# Side-chain edits in a minibinder against a CYTH domain-containing protein

The target is a CYTH domain-containing protein.

Target sequence: MSLEIERKFLLPAYPEQLIREGELVVRSEHAIDQTYLALHEDQELRVRRIEDLRTGEIQFTHTFKRGFGLSREEVEVSISEGLYQQIIGIHQAIPLTKRRVTAEWDKRTVEIDVYDQIDFIVLEVEFSSEEEARSFEPPAWFGPDISTNKEYSNKKVWSDLQHSKKET

Starting binder sequence: SKEKEKFVFEKWAEEVLLKLADKILKEYEEADDEELRKKIKENAEDLEEVIRKMKEAYEKRMRELEEQQ

In silico complex, binder last:
Amino acid sequence: MSLEIERKFLLPAYPEQLIREGELVVRSEHAIDQTYLALHEDQELRVRRIEDLRTGEIQFTHTFKRGFGLSREEVEVSISEGLYQQIIGIHQAIPLTKRRVTAEWDKRTVEIDVYDQIDFIVLEVEFSSEEEARSFEPPAWFGPDISTNKEYSNKKVWSDLQHSKKET
Amino acid sequence: SKEKEKFVFEKWAEEVLLKLADKILKEYEEADDEELRKKIKENAEDLEEVIRKMKEAYEKRMRELEEQQ
Repeated sequence: MSLEIERKFLLPAYPEQLIREGELVVRSEHAIDQTYLALHEDQELRVRRIEDLRTGEIQFTHTFKRGFGLSREEVEVSISEGLYQQIIGIHQAIPLTKRRVTAEWDKRTVEIDVYDQIDFIVLEVEFSSEEEARSFEPPAWFGPDISTNKEYSNKKVWSDLQHSKKET
Repeated sequence: SKEKEKFVFEKWAEEVLLKLADKILKEYEEADDEELRKKIKENAEDLEEVIRKMKEAYEKRMRELEEQQ
């Protein structure tokens, strides 16, 4: 189990100009299918299918997370494709799907999530300490900080996705 | 206050995973095809290992937090 310390931002637009100019250097891109098995308060259990878009390599993971605010405890275990498919077949939820771009900006790693079912873009920055996270002054192009905004929480996003399909 | 929620949290997460294991067992019992039964059995074994790994990691972290007084 390891500690993750991060801040999240509502990225107003995909930063194509920064990429072209070399200020934002793309390191990898992944297609992620994400299914929550359970969500409760500050806790989540999920499975993911993760495809590296450069190599075509596919991983499956089972993740447990807990915590409020910037710091969350995480346990992640690799799982087989067979177990993943069994779980998805039983649970029968609509997976949340996204493209994750991992890039370097100002000597920091950022992750940009572009969703298939949602019209906003999330930028995440990871930190080595809570003090560093709290003192970080984001550039204007990151957009507003949504780290603690419940309207953009995994729980809210997941719930809206599941309910919108049932109403159709 | 958070420490009380940590203990309840472990039992909640385990309960969710055990319910998943029960559903896999039901599919194993209902499967007629031998190759399918073998695959479902392998998945059940994998899930048992996942549950064990998550419990061990959680318990280790809880001990570390208690020591940081």

All structures and binding outcomes here are computed predictions, and none has been measured.

## 1. Ala13→Arg + Leu17→Val + Asn43→Gln

Binder Ala13 rests against target Phe64, and binder Leu17 against target His62. Binder Asn43 hydrogen-bonds to the target's Gln86 and the backbone of its Gly82 and Leu83. The prediction is greatly reduced binding, so the starting design remains the incumbent. No reliable bound arrangement emerges. Crowding by the longer side chains is plausible, but no single edit can be blamed.

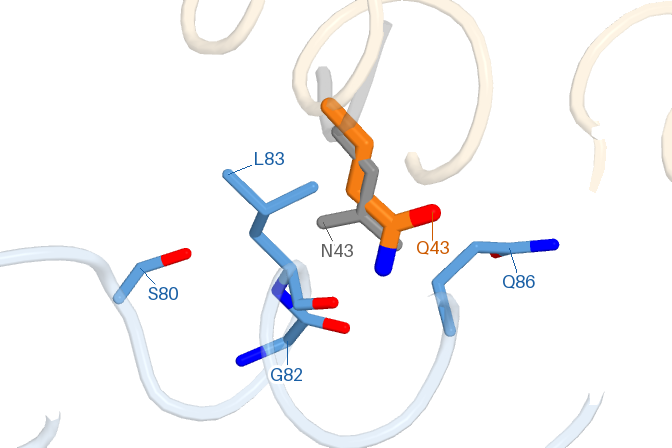
Asn43→Gln laid onto the incumbent's pose, with the old side chain gray, the new one orange, and target Ser80, Gly82, Leu83 and Gln86 blue. These views use one predicted model apiece and draw its polar contacts as dashes; the text follows the consensus of the predictions, so the two can differ.

## 2. Met54→Tyr

Met54, in the binder's third helix, touches target His62, Thr63 and Val75. If we introduce tyrosine, we expect tighter binding, and this candidate becomes the incumbent. The ring lies against target Phe64 and Val75, a nonpolar patch that probably suits a broad aromatic face. Binder Asp46 also gains a hydrogen bond to the backbone of target Ser80.

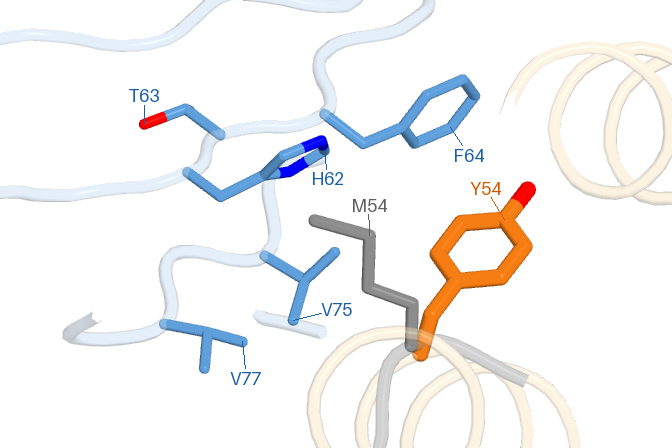
Met54→Tyr beside target His62, Thr63, Phe64, Val75 and Val77.

## 3. Glu27→Gln + Asn43→Tyr + Asp46→Ile

Binder Glu27 and Asn43 both hydrogen-bond to target Gln86, and binder Asp46 to target Ser80. When introduced together, these edits are predicted to impair binding severely, and they are dropped. The candidate cannot be placed reliably on the target. Lost hydrogen bonds or added bulk may be responsible.

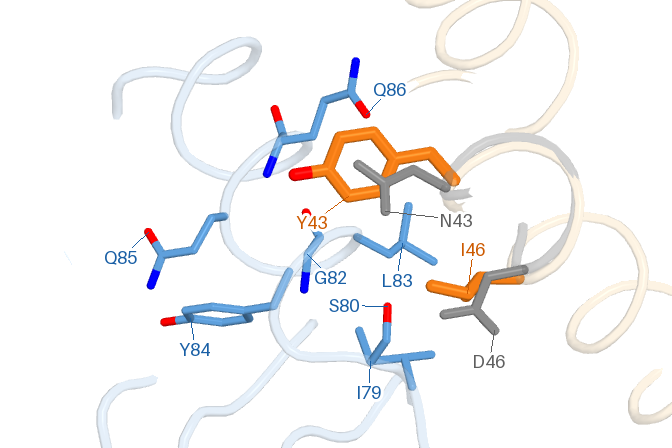
Asn43→Tyr + Asp46→Ile laid onto the incumbent's pose, near target Ser80, Gly82, Leu83 and Gln86.

## 4. Val8→His + Glu10→Tyr + Ala21→Leu

In the binder's first loop, Glu10 grazes target Gln43. Binder Val8, in that loop, and Ala21, in the second helix, make no lasting target contact. The prediction is enhanced binding, and all three edits are carried forward. The new side chains engage the target no more than the old. Binder Trp12 gains contact with target Glu44 and binder Asp46 loses its bond to the target backbone, but the contacts do not explain the gain.

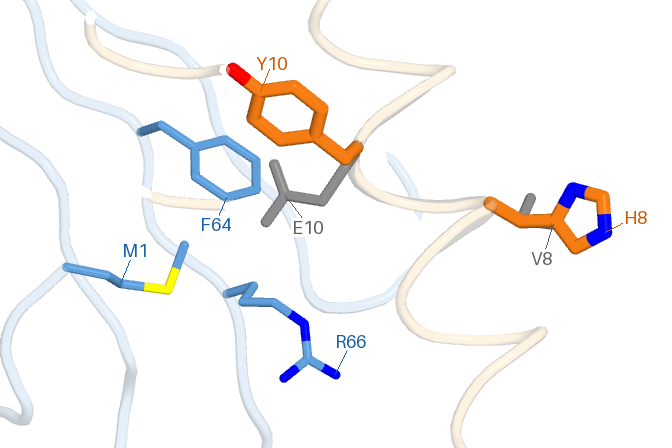
Val8→His + Glu10→Tyr with target Met1, Phe64 and Arg66.

## 5. Leu36→Glu

Leu36, in the binder's third helix, has no persistent target partner. If we introduce glutamate, we expect steady binding, so the incumbent stays. Binder Leu17 loses touch with target His62, but the new charge remains outside the interface, which probably explains the tolerance.

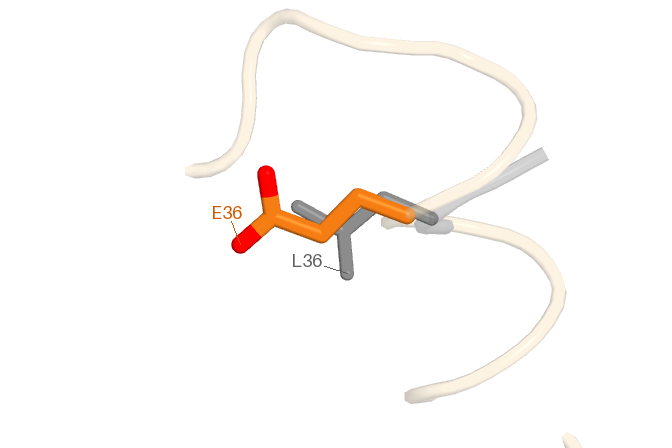
Leu36→Glu, with no target residue near enough to draw.

## 6. Tyr54→Gln

In the incumbent, binder Tyr54 touches the target's Leu45, His62, Phe64, Val75 and Val77, hydrogen-bonding to that histidine and the backbone from His62 to Phe64. When introduced into this binder, glutamine is predicted to have little effect, and tyrosine stays. Glutamine retains only the contact with target Phe64, so the contacts leave this tolerance unexplained.

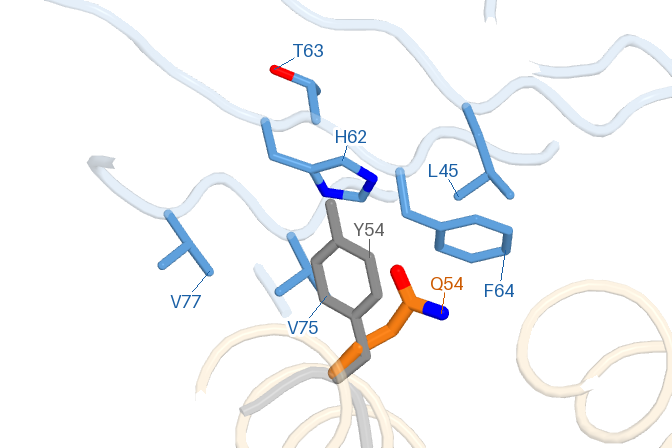
Tyr54→Gln among target Leu45, His62, Phe64, Val75 and Val77.

## 7. Phe9→Arg

Phe9, in the binder's first loop, lies against target Gln43, Phe64 and Arg66. The prediction for arginine is essentially unchanged binding, and the incumbent stands. Arginine touches only target Arg66, bringing like charges together; solvent around the loop may soften their repulsion.

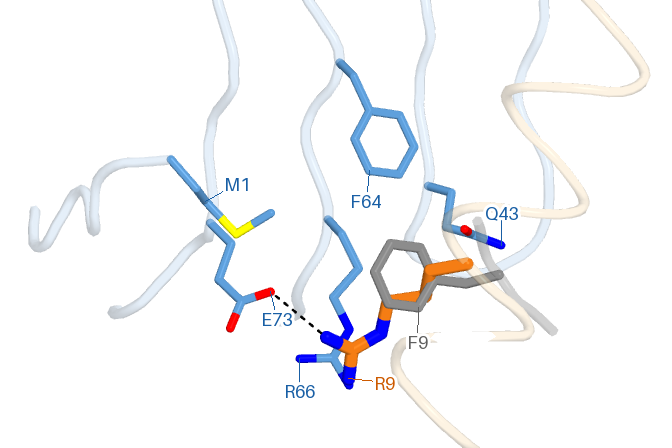
Phe9→Arg near target Gln43, Phe64 and Arg66.

## 8. Tyr10→Ser

Binder Tyr10 only brushes target Gln43. If we introduce serine, we expect tighter binding, and this candidate becomes the incumbent. Serine hydrogen-bonds to target Gln43 and touches target Phe64. The backbones of binder His8 and Ala57 gain hydrogen bonds to target Arg66 and Met1, respectively. A small polar side chain seems to let the loop settle against the target.

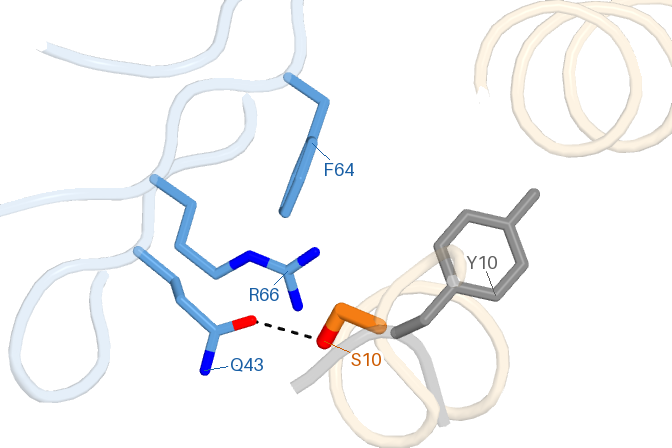
Tyr10→Ser beside target Gln43, Phe64 and Arg66.

## 9. Phe7→Tyr + Glu27→Ile + Ala31→Thr

Binder Phe7 touches target Met1, binder Glu27 engages target Gln86 and Ile90, and binder Ala31 sits in a loop without a steady target partner. When introduced together, the edits leave predicted binding about the same and are not kept. Tyrosine adds contact with target Glu73, while isoleucine still touches target Ile90 but cannot hydrogen-bond to target Gln86. These changes may be minor or may cancel.

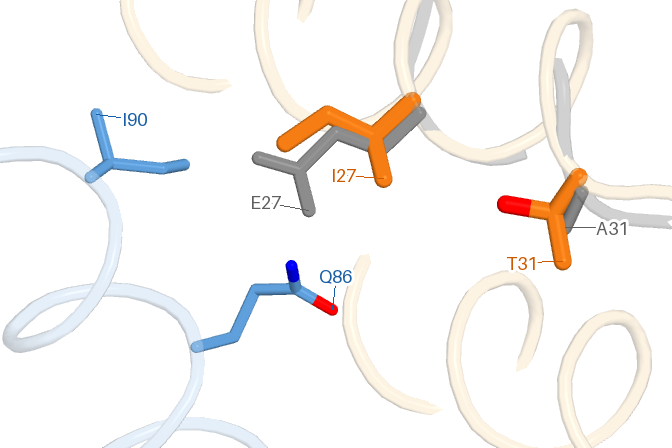
Glu27→Ile + Ala31→Thr with target Gln86 and Ile90.

## 10. His8→Leu + Asp46→Glu + Tyr58→Phe

Binder His8 hydrogen-bonds through its backbone to target Arg66, while binder Asp46 and Tyr58 bond to target Ser80 and Glu73, respectively. The prediction is similar binding, so the incumbent remains. Leucine preserves the backbone bond, glutamate still bonds to target Ser80, and phenylalanine keeps the ring contacts without the hydrogen bond. Each replacement apparently preserves enough of the old role.

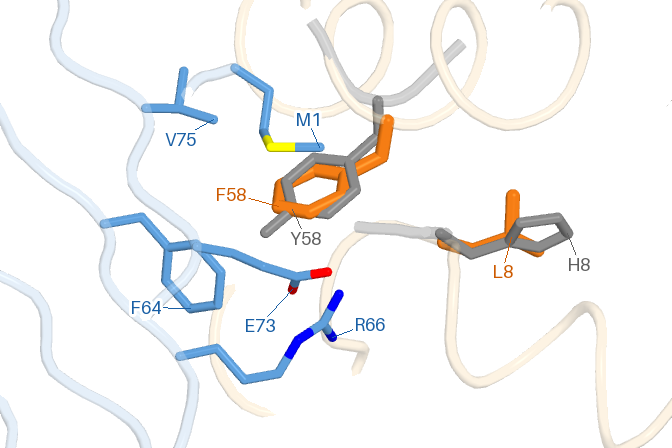
His8→Leu + Tyr58→Phe near target Met1, Phe64, Arg66, Glu73 and Val75.

## 11. Tyr58→Phe

Tyr58, in the binder's third helix, touches target Met1, Phe64 and Val75 besides bonding to target Glu73. If we introduce phenylalanine alone, we expect steady binding, and tyrosine is retained. The ring loses target Glu73 but keeps its nonpolar partners, suggesting that the hydroxyl contributes little.

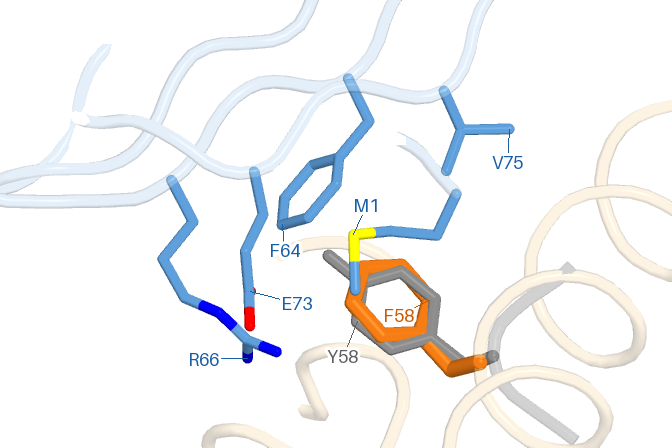
Tyr58→Phe beside target Met1, Phe64, Glu73 and Val75.

## 12. Ser10→Lys

Binder Ser10 hydrogen-bonds to target Gln43 and rests on target Phe64. When introduced here, lysine is predicted to impair binding and is discarded. It holds neither contact, and binder His8 loses its bond to target Arg66. The long, positive side chain probably prevents the close approach that serine allows.

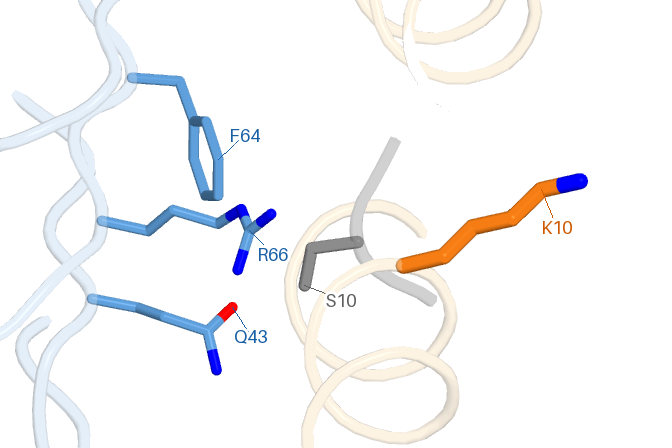
Ser10→Lys near target Gln43, Phe64 and Arg66.

## 13. Lys6→Arg

Lys6, in the binder's first helix, has no stable target contact in the incumbent. The prediction for arginine is no appreciable change in binding, so lysine stays. The new residue hydrogen-bonds through its backbone to target Arg66, which appears to add little.

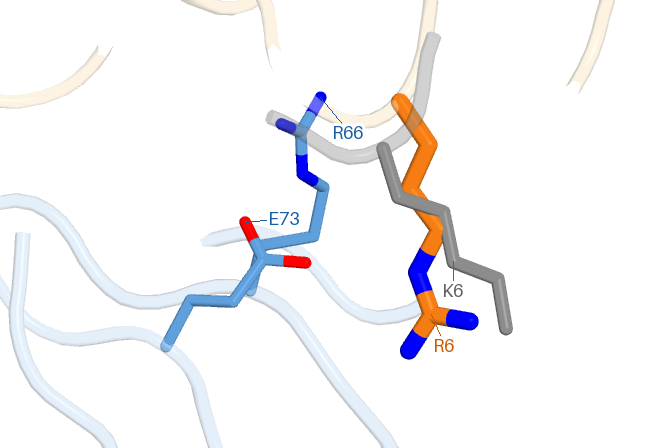
Lys6→Arg with target Arg66 and Glu73.

## 14. Tyr58→Asp

Binder Tyr58 lies against target Met1, Phe64, Glu73 and Val75. If we introduce aspartate, we expect looser binding, and the incumbent holds. Aspartate makes no lasting contact, and binder Ala57 loses its backbone bond to target Met1. Since phenylalanine is tolerated, the missing ring is the likely cause, perhaps compounded by negative charge near target Glu73.

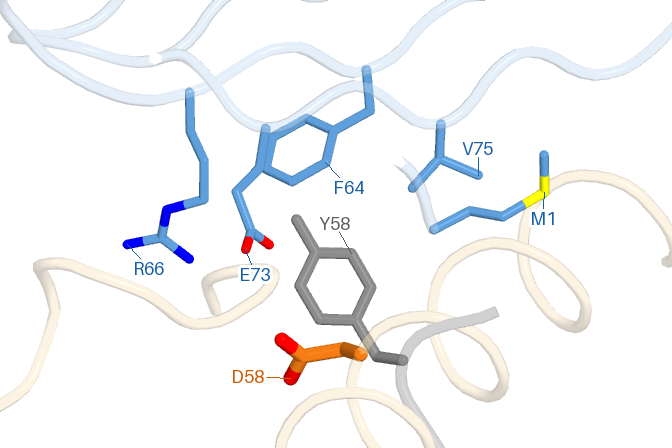
Tyr58→Asp near target Met1, Phe64, Glu73 and Val75.

## 15. His8→Gly

Binder His8 reaches target Arg66 through its backbone. When introduced into this loop, glycine has almost no predicted effect on binding and is not adopted. The hydrogen bond survives, as it does with leucine, suggesting that the side chain matters little.

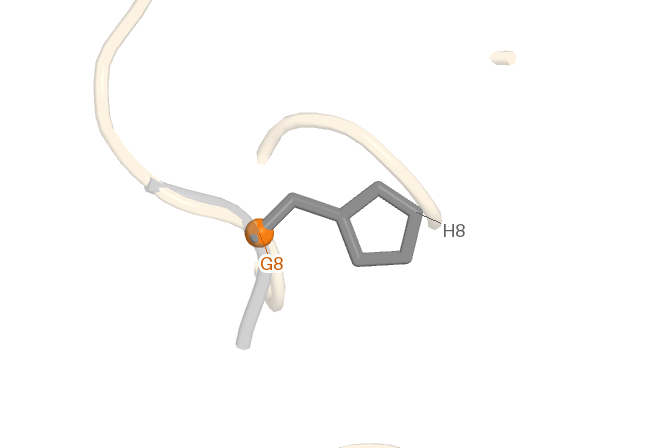
His8→Gly, with no target residue close enough to show.

## 16. Leu47→Val

Leu47, in the binder's third helix, meets target Leu83. The prediction for valine is comparable binding, and leucine remains. Valine touches the same residue while several contacts elsewhere shift, so a smaller nonpolar group seems sufficient.

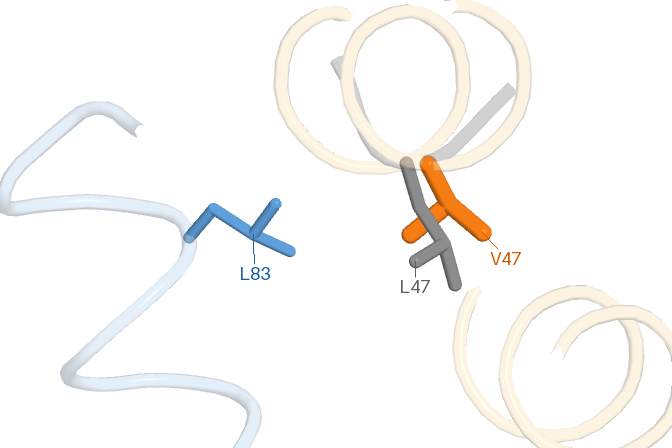
Leu47→Val beside target Leu83.

## 17. Tyr54→Gln

With serine now at binder position 10, binder Tyr54 spans target Leu45, His62, Thr63, Phe64, Val75 and Val77. If we introduce glutamine into this incumbent, we expect looser binding, so tyrosine stays. Glutamine hydrogen-bonds to the target's His62 and Val75 backbone but covers less of the patch, and binder Tyr58 loses target Glu73. Since the same edit is neutral in candidate 6, the ring's value seems to depend on the surrounding interface.

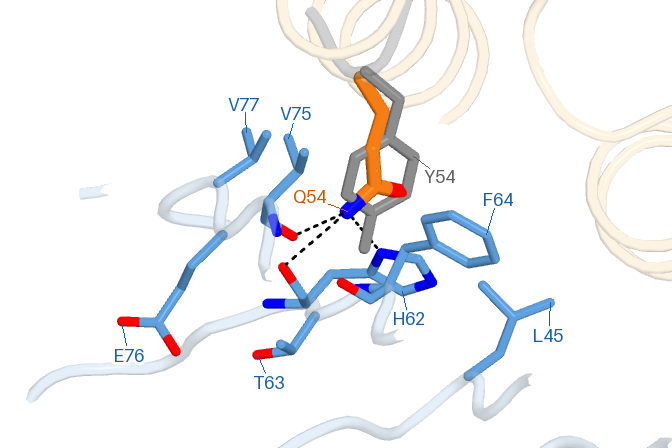
Tyr54→Gln among target Leu45, His62, Phe64, Val75 and Val77.

## 18. Ala13→Ile

Ala13, in the binder's second helix, sits against target Leu45 and Phe64. When introduced here, isoleucine is predicted to impair binding and is set aside. It touches only target Phe64, and binder His8 and Ser10 lose their hydrogen bonds to the target. The branched side chain probably displaces the neighbouring loop.

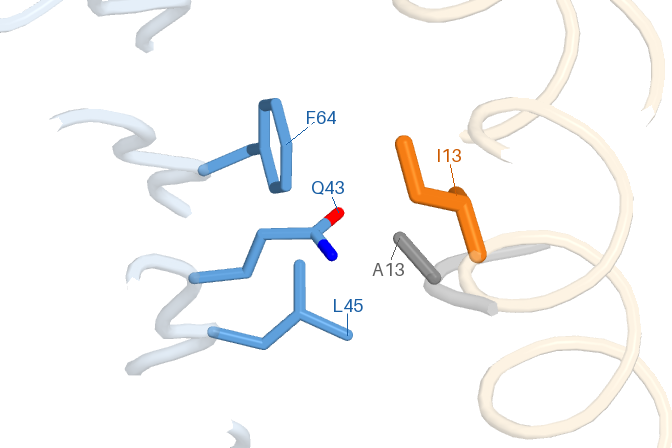
Ala13→Ile beside target Gln43, Leu45 and Phe64.

## The final design and what the predictions favor

The best design is candidate 8, carrying Val8→His + Glu10→Ser + Ala21→Leu + Met54→Tyr. Its interface is modelled with confidence, and its predicted binding is far better than that of the start.

Final binder sequence: SKEKEKFHFSKWAEEVLLKLLDKILKEYEEADDEELRKKIKENAEDLEEVIRKYKEAYEKRMRELEEQQ

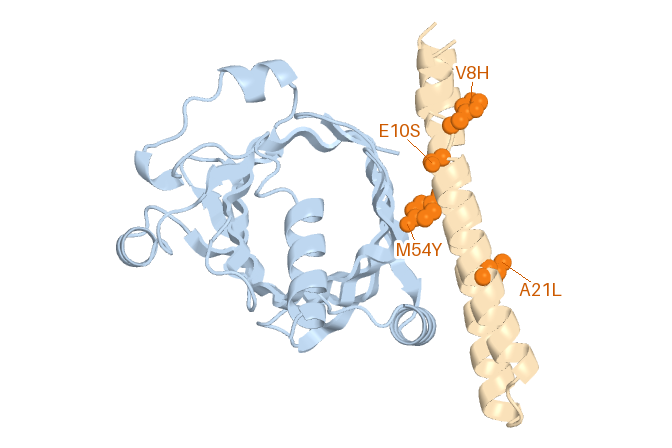
The final complex, with the target pale blue, the binder pale orange, and side chains that differ from the start as orange spheres.

Against the target's strands, around Phe64 and Val75, the predictions favor aromatic rings: tyrosine at binder position 54, although its advantage over glutamine depends on context, and tyrosine or phenylalanine at 58. Nearby they favor small binder residues, with Ser10 bonding to target Gln43 and Ala13 fitting against target Leu45 and Phe64. Binder Trp12 and Val16 cover target Ala38 and Leu45, but neither is varied here.

Along the target's helix, binder Leu20 and Leu47 supply nonpolar contacts, with valine also tolerated at 47, while binder Asn43 and Asp46 supply hydrogen bonds. Keeping binder Asn43 is prudent, since both candidates that replace it fare far worse in prediction, though neither isolates it. Binder positions 6, 8, 9 and 36 tolerate the replacements tried. The predictions disfavor long or bulky side chains at 10 and 13, and the exchange of the ring at 58 for a short acidic group.